Side-chain requirements of a minibinder directed at a PadR transcription regulator

The target was a transcription regulator PadR N-terminal domain-containing protein, represented by the sequence: MSENYKKEIVQRITKNLLDIQLLNLIQAQPSIWGYRIKKKVEADFNIKLRHGALYPMLNSLEQRGFIAGKKQKESGRARKGYIVTKEGKKYLQSYNAILREQLKTSENQ

The starting design was a 76-residue minibinder with the sequence: DNNDANILVSYFRNLAKTFTAKELRKLYLIFKKIIGGLAKDSGDPQYAKDHEDAFDKILKIVEDKEAKAAAEAAQQ

This is the structural model for those sequences.
Amino acid sequence: MSENYKKEIVQRITKNLLDIQLLNLIQAQPSIWGYRIKKKVEADFNIKLRHGALYPMLNSLEQRGFIAGKKQKESGRARKGYIVTKEGKKYLQSYNAILREQLKTSENQ
Amino acid sequence: DNNDANILVSYFRNLAKTFTAKELRKLYLIFKKIIGGLAKDSGDPQYAKDHEDAFDKILKIVEDKEAKAAAEAAQQ
């Protein structure tokens, strides 16, 4: 297998899993706002996000209907917090259920 | 890169909340292959070991939890 394709495939897998983990993080801390999301993602997942990498991810999830932005005040400042929508919760549940089903069909069950 | 491996560990840790040890062992074999490839590219001989240790710790916690539950059920 080409070394270039192996790296590309791994990056696509981990990008998709990062979206899943972002949804899990927001579901665990409803109305968490963007700056705190970045800090918590880096701490909880032990990763480093490039400058500006988080907001395109959040925008994509919002456009897909999996999260919703809600304006809120914290320390007198207006900030955009996020919640996981009903559709986002269904997506999370389906993702894990499909994985679990695939693991059950393994010959080494 | 460290991000890729660490994302895999974080997802595995999240699944450990609801998946059985048997399911996690199957998934670990897949993730171990991915980590092995990343370790080869990194040039750091401790890279694979550190991430494999993280998976092993997570598995141990789930296995111990299942063993405790089985022991308690046997007392019922």

The site was largely helical. The binder's first helix lay along target residues T14, L17, L18 and Q21, beside F45 and the N46 to K48 loop. The binder's following loop and second helix covered target N96, L99, R100 and L103, and reached target V10 further along. All structures and outcomes described here were computed by prediction, and none was measured in an experiment. Each round introduced mutations into the incumbent, the best design up to that point.

The first round combined I7L and E23Q. Binder I7 had rested against target T14, L17 and L18, while binder E23 formed a salt bridge with target R100. Judged against the incumbent, the variant's predicted hold was far looser. It could not be placed reliably on the target and was dropped. Altered branching at position 7 or the loss of charge at position 23 could each have contributed.

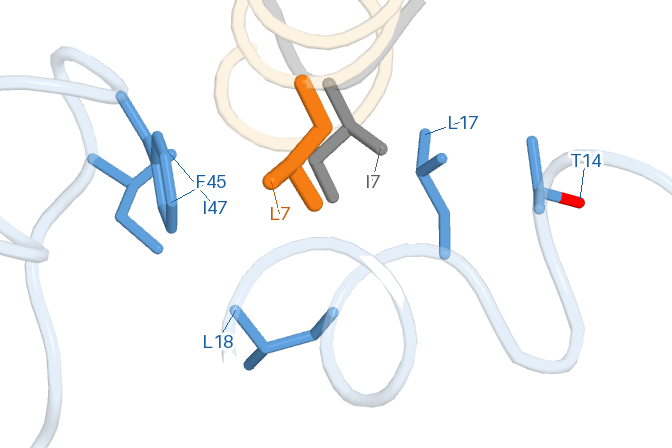
I7L is shown near target T14, L17 and L18, with the old side chain in gray, the new one in orange and target residues in blue. Only one of the repeated predictions is pictured each time, with dashes for its possible hydrogen bonds; a bond that most other predictions lack is treated as absent in the text.

The second round introduced E23N and L27S in the binder's second helix, where E23 paired with target R100 and L27 lay against target L99 and L103. With these installed, the design was predicted to be a far inferior binder. No dependable binding arrangement emerged. The pair removed both a complementary charge and a hydrophobic contact, and their costs could not be separated.

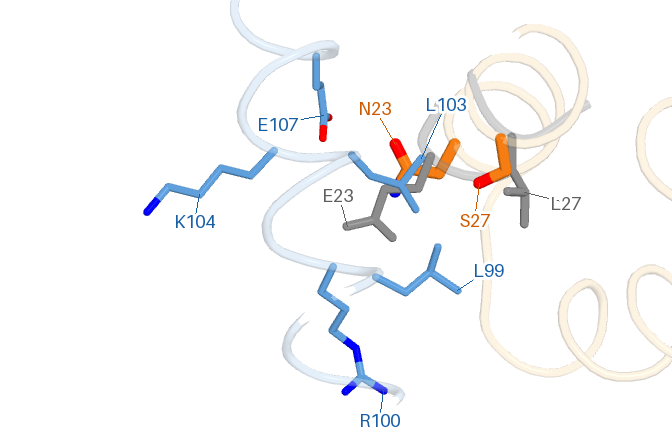
E23N and L27S are shown with target L99, R100 and L103.

The third round made the single mutation F19W in the binder's loop, where phenylalanine had touched target N96, L99, R100 and L103. The variant was expected to hold on more tightly than the incumbent, and replaced it. W19 kept the contacts with target L99, R100 and L103, while binder L15 took up the one with N96. Binder Y11 lost touch with target Y95, and binder T18 lost its backbone hydrogen bond to target R100. The larger ring may have covered this patch well enough to outweigh those losses.

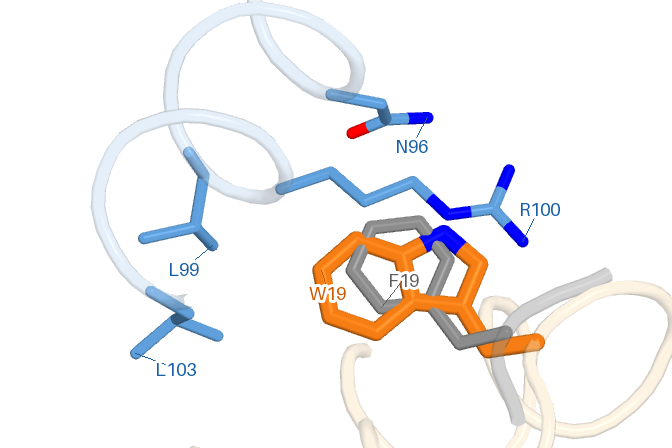
F19W is shown with target N96, L99, R100 and L103.

The fourth round tested Y11L in the first helix. The tyrosine had contacted target L17, I20, Q21 and L99 and hydrogen-bonded to N96. Carrying leucine, the modelled complex appeared much less stable than the incumbent, and its geometry was too uncertain to read. Because the mutation stood alone, it marked position 11 as important, probably because leucine offered neither a flat ring nor a polar group.

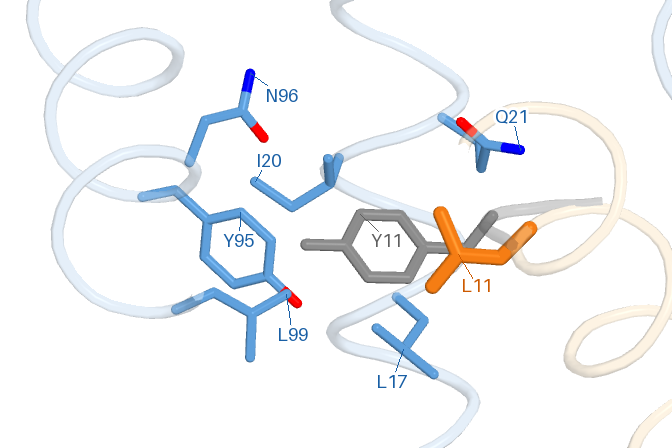
Y11L is shown with target L17, I20, Q21, N96 and L99.

The fifth round paired D4P with F31L. Binder D4, early in the first helix, had hydrogen-bonded to target T14, whereas binder F31, in the second, only grazed target L17. Predicted binding moved downward relative to the incumbent. P4 made only glancing contact with target T14 and I47, and L31 made no consistent contact. Binder N3 lost its interactions with target I47 and K48, although binder I7 and S10 gained others. Proline could not replace the aspartate's hydrogen bond and may have disturbed the start of the helix, but a cost from F31L was not excluded.

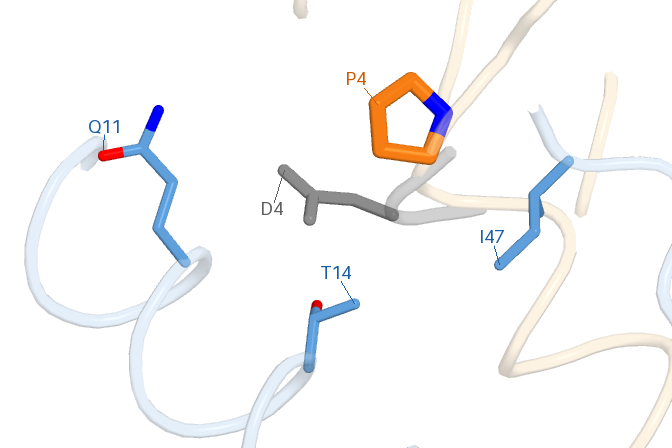
D4P is shown with target Q11, T14 and I47.

The sixth round combined N3V and Y11Q. Binder N3 had touched target I47 and hydrogen-bonded to the backbone of K48, while binder Y11 spanned target L17, I20, Q21, N96 and L99. Against the incumbent, the computed hold was much looser. V3 still met target I47 but lacked the hydrogen bond, Q11 reached only target Q21, and binder N6 moved from target N46 to the backbone of F45. Glutamine seemed a poor substitute for the ring's broad surface, though either mutation might have been costly.

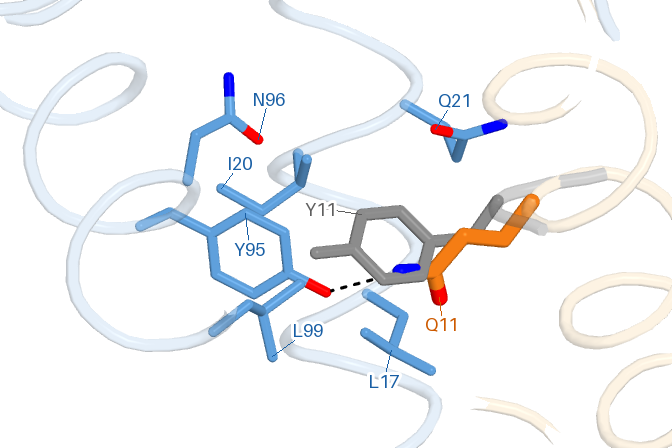
Y11Q is shown with target L17, I20, Q21, N96 and L99.

The seventh round introduced I7V and Y11F. Binder I7 had sat against target T14, L17 and L18, and binder Y11 supplied the hydrogen bond to target N96. With both installed, the design was predicted to be a markedly inferior binder. V7 kept the same neighbours, and F11 kept the ring's contacts and added target Y95, but the hydrogen bond disappeared, as did the contact between binder L15 and target N96. The missing hydroxyl was a plausible cause, as was looser filling by the smaller valine.

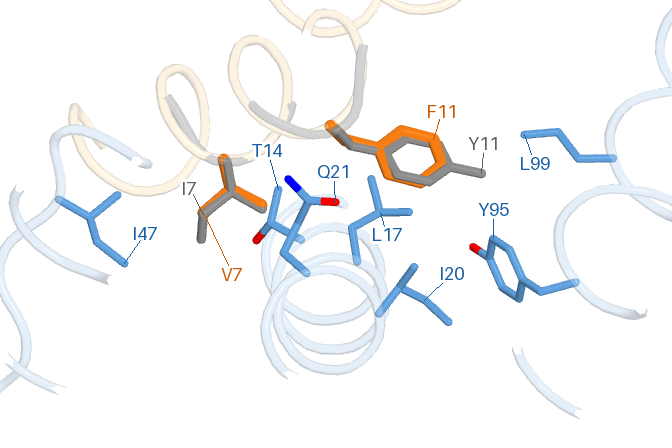
Y11F and I7V are shown with target T14, L17, I20, Q21, Y95 and L99.

The eighth round tested L27E, replacing the second-helix leucine that lay against target L99 and L103. The variant was expected to hold on far more loosely than the incumbent, and no trustworthy placement was found for it. Burying a carboxylate against two leucines would probably strip it of water without providing a compensating partner.

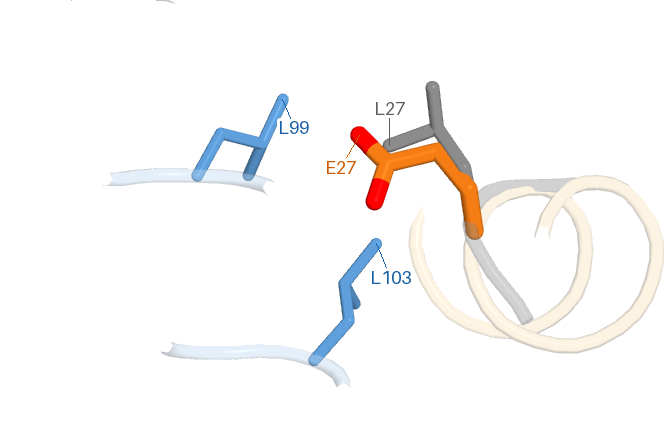
L27E is shown with target L99 and L103, the variant being superimposed on the earlier design's pose.

The ninth round made K26R in the second helix. The lysine had touched target L103 and E107, hydrogen-bonding to the backbone of the former and forming a salt bridge with the latter. Carrying arginine, the modelled complex appeared about as stable as the incumbent, which was retained. R26 kept only the nonpolar contact with target L103, suggesting that the lysine's polar interactions contributed little on balance.

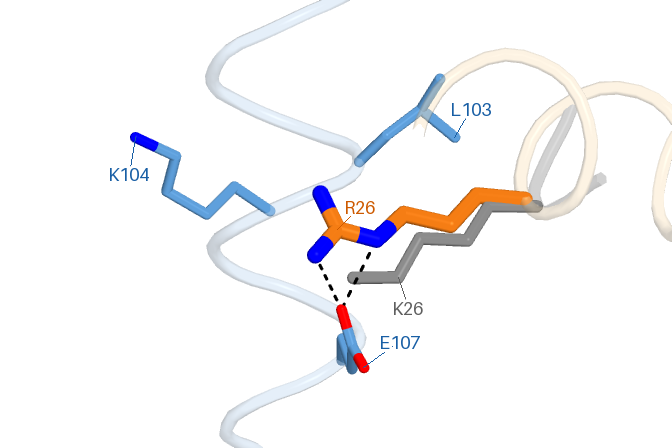
K26R is shown with target L103, K104 and E107.

The tenth round combined L15F and L38M. Binder L15, in the first helix, had touched target N96, and binder L38, in the second, had touched target V10. Computed binding moved sharply downward from the incumbent. With no reliable structure, the cause remained open: phenylalanine may have crowded the neighbourhood of binder W19, or the more flexible methionine may have fitted target V10 less well.

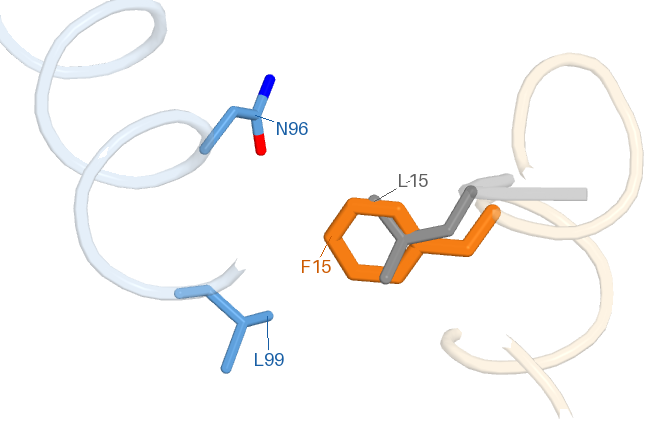
L15F is shown with target N96 and L99.

The eleventh round introduced Y11H and R13Y in the first helix. Binder Y11 had contacted target L17, I20, Q21, L99 and N96, whereas binder R13 only brushed target D44. Judged against the incumbent, the predicted hold was firmer, and both mutations were carried forward alongside W19. H11 lay against target L17, Q21 and Y95 and hydrogen-bonded to Y95, while Y13 found no lasting partner on the target. Binder D4, S10 and I35 gained interactions with target Q11, Q21 and V10, respectively, and some contacts with target T14 and N96 were lost. Histidine, like tyrosine, combined a ring with a hydrogen-bonding group, which may explain its fit, although an indirect benefit from R13Y remained possible.

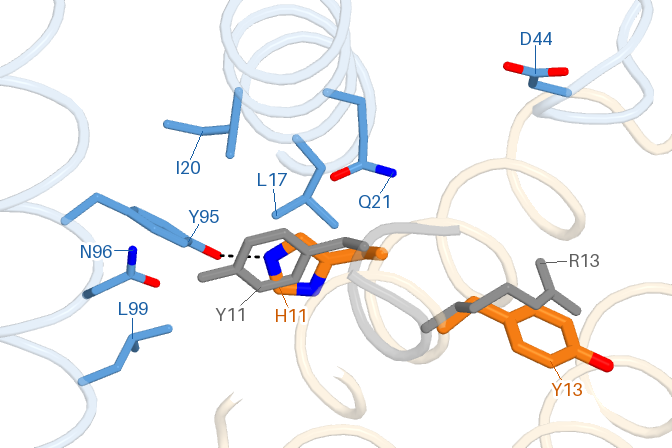
Y11H and R13Y are shown with target L17, Q21, D44 and Y95.

The twelfth round paired L15K with the reversion W19F. Binder L15 by then scarcely reached target N96, and binder W19 covered target L99, R100 and L103. With these installed, the design was predicted to be a superior binder and became the incumbent. K15 lay along target Y95 and hydrogen-bonded to N96, which F19 also touched again. Binder T18 recovered its backbone hydrogen bond to target R100, and binder N14 gained a hydrogen bond to target N24. Lysine's long stem and polar tip plausibly suited this mixed surface. Since tryptophan had been favored earlier, the preferred ring at position 19 may have depended on its neighbours, or K15 may have outweighed a cost of the reversion.

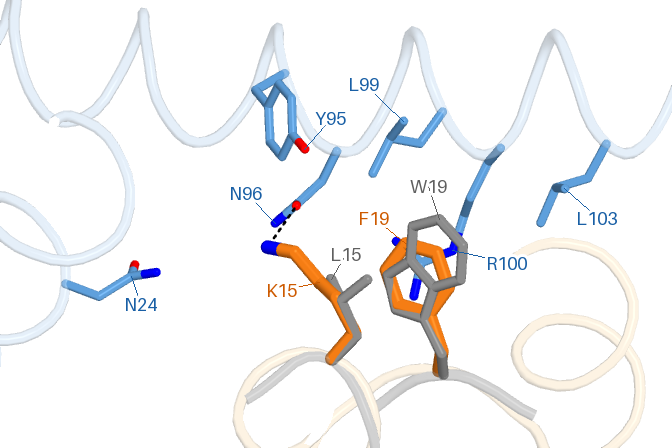
W19F and L15K are shown with target N24, Y95, N96, L99, R100 and L103.

The thirteenth round combined T18S and I35L. Binder T18 had bonded through its backbone to target R100, and binder I35 had touched target V10. Carrying both, the modelled complex appeared roughly as stable as the incumbent, and neither was kept. S18 preserved the bond, as might be expected of a backbone interaction, and L35 shifted to target I13. One hydrophobic contact was apparently traded for a comparable one.

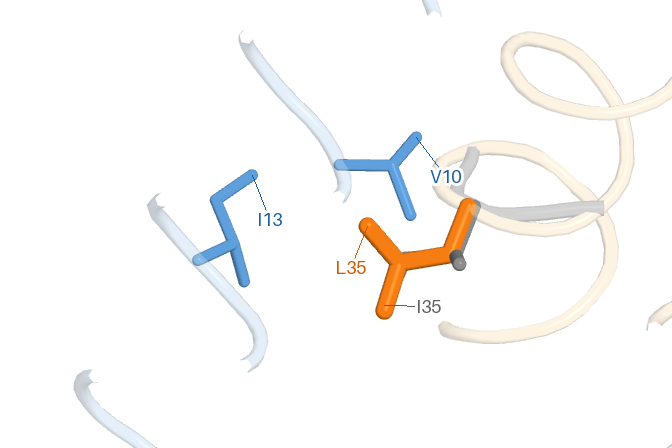
I35L is shown with target V10 and I13.

The fourteenth round introduced I7F and L38Q. Binder I7 had nestled among target T14, L17, L18 and I47, and binder L38 lay against target K6 and V10. The variant was expected to hold on much more loosely than the incumbent, and its position on the target was unresolved. The ring may have been too bulky for the space at position 7, or glutamine too polar beside target V10.

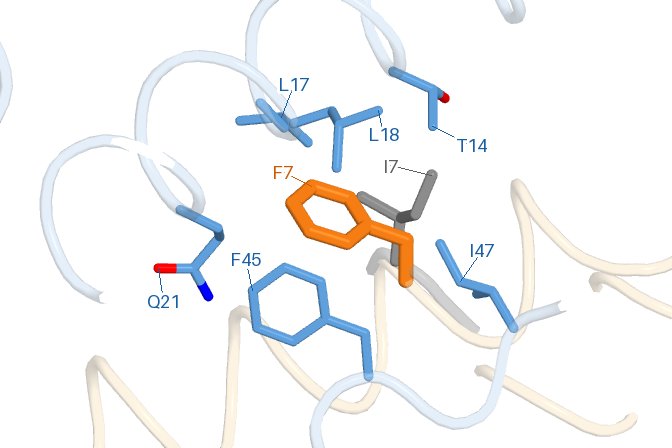
I7F is shown with target T14, L17, L18 and I47.

The fifteenth round replaced two acidic residues through D4N and E23M. Binder D4 had touched target Q11 and T14, while binder E23 touched target L103 and formed the salt bridge with R100. Predicted binding fell steeply relative to the incumbent. Both new side chains kept the same neighbours, but the salt bridge was gone and binder L27 lost contact with target L99. This pointed to the charge at position 23, consistent with the glutamine and asparagine variants, although that position was never mutated alone.

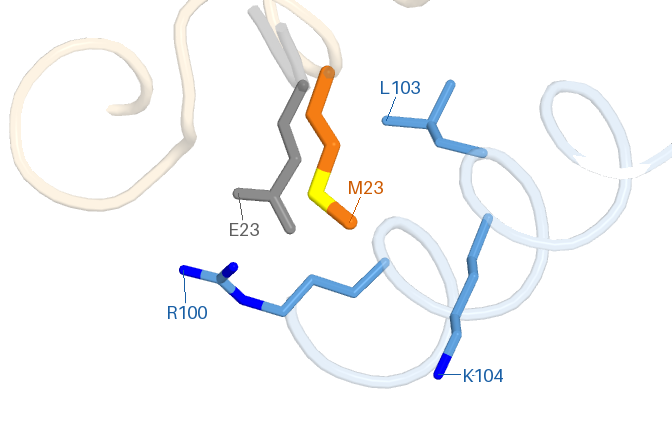
E23M is shown with target R100, L103 and K104.

The sixteenth round combined T18W and F19D. Binder T18 had made its backbone bond to target R100, and binder F19 covered target N96, L99, R100 and L103. Against the incumbent, the computed hold was far looser. Neither new residue engaged the target consistently, and the binder shifted, losing contacts with target N24, N46 and I47. A small charged residue probably could not replace the ring on this largely nonpolar patch, and the bulk of W18 may have added to the disruption.

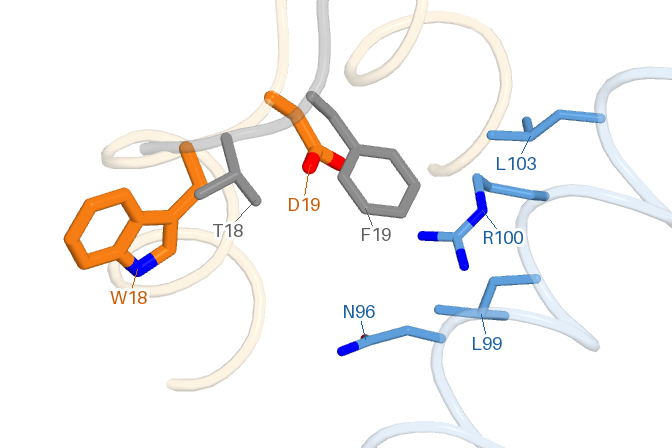
F19D and T18W are shown with target N96, L99, R100 and L103.

The best design overall was that of the twelfth round, which differed from the start by Y11H, R13Y and L15K. It was predicted to bind far better than the starting design, through a confidently modelled interface.

Its sequence was: DNNDANILVSHFYNKAKTFTAKELRKLYLIFKKIIGGLAKDSGDPQYAKDHEDAFDKILKIVEDKEAKAAAEAAQQ

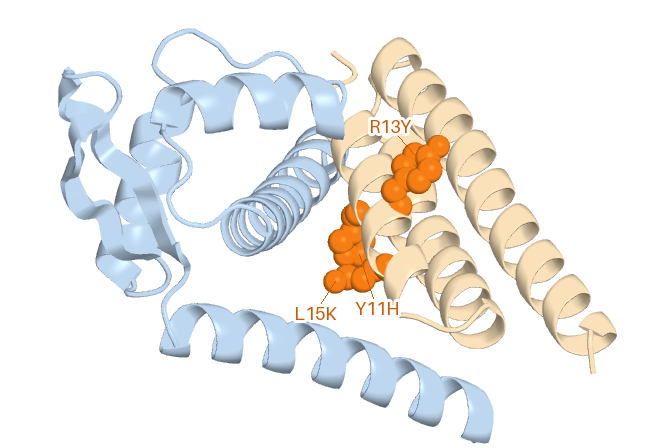
The whole final complex is shown with the target in pale blue, the binder in pale orange and the side chains that differ from the start as orange spheres.

Taken together, the predictions favored a binder with close-fitting hydrophobic contacts supported by specific polar ones. The clearest requirements, each tested by a single mutation, lay at binder positions 11 and 27. Position 11 did best with a ring able to hydrogen-bond near target Y95 and N96, namely histidine or tyrosine, and position 27 favored leucine over a charged glutamate against target L99 and L103. Position 19 favored an aromatic ring over the same patch. Evidence from paired mutations further supported isoleucine at 7 against target L17 and L18, glutamate at 23 opposite target R100, lysine at 15 beside target Y95 and N96, aspartate at 4 near target T14, and leucine at 38 on target V10. Binder positions 18, 26 and 35 tolerated conservative changes. The predictions disfavored designs that placed acidic residues at 19 or 27, neutralized 23, reshaped 7, or deprived 11 of either its ring or its polar group.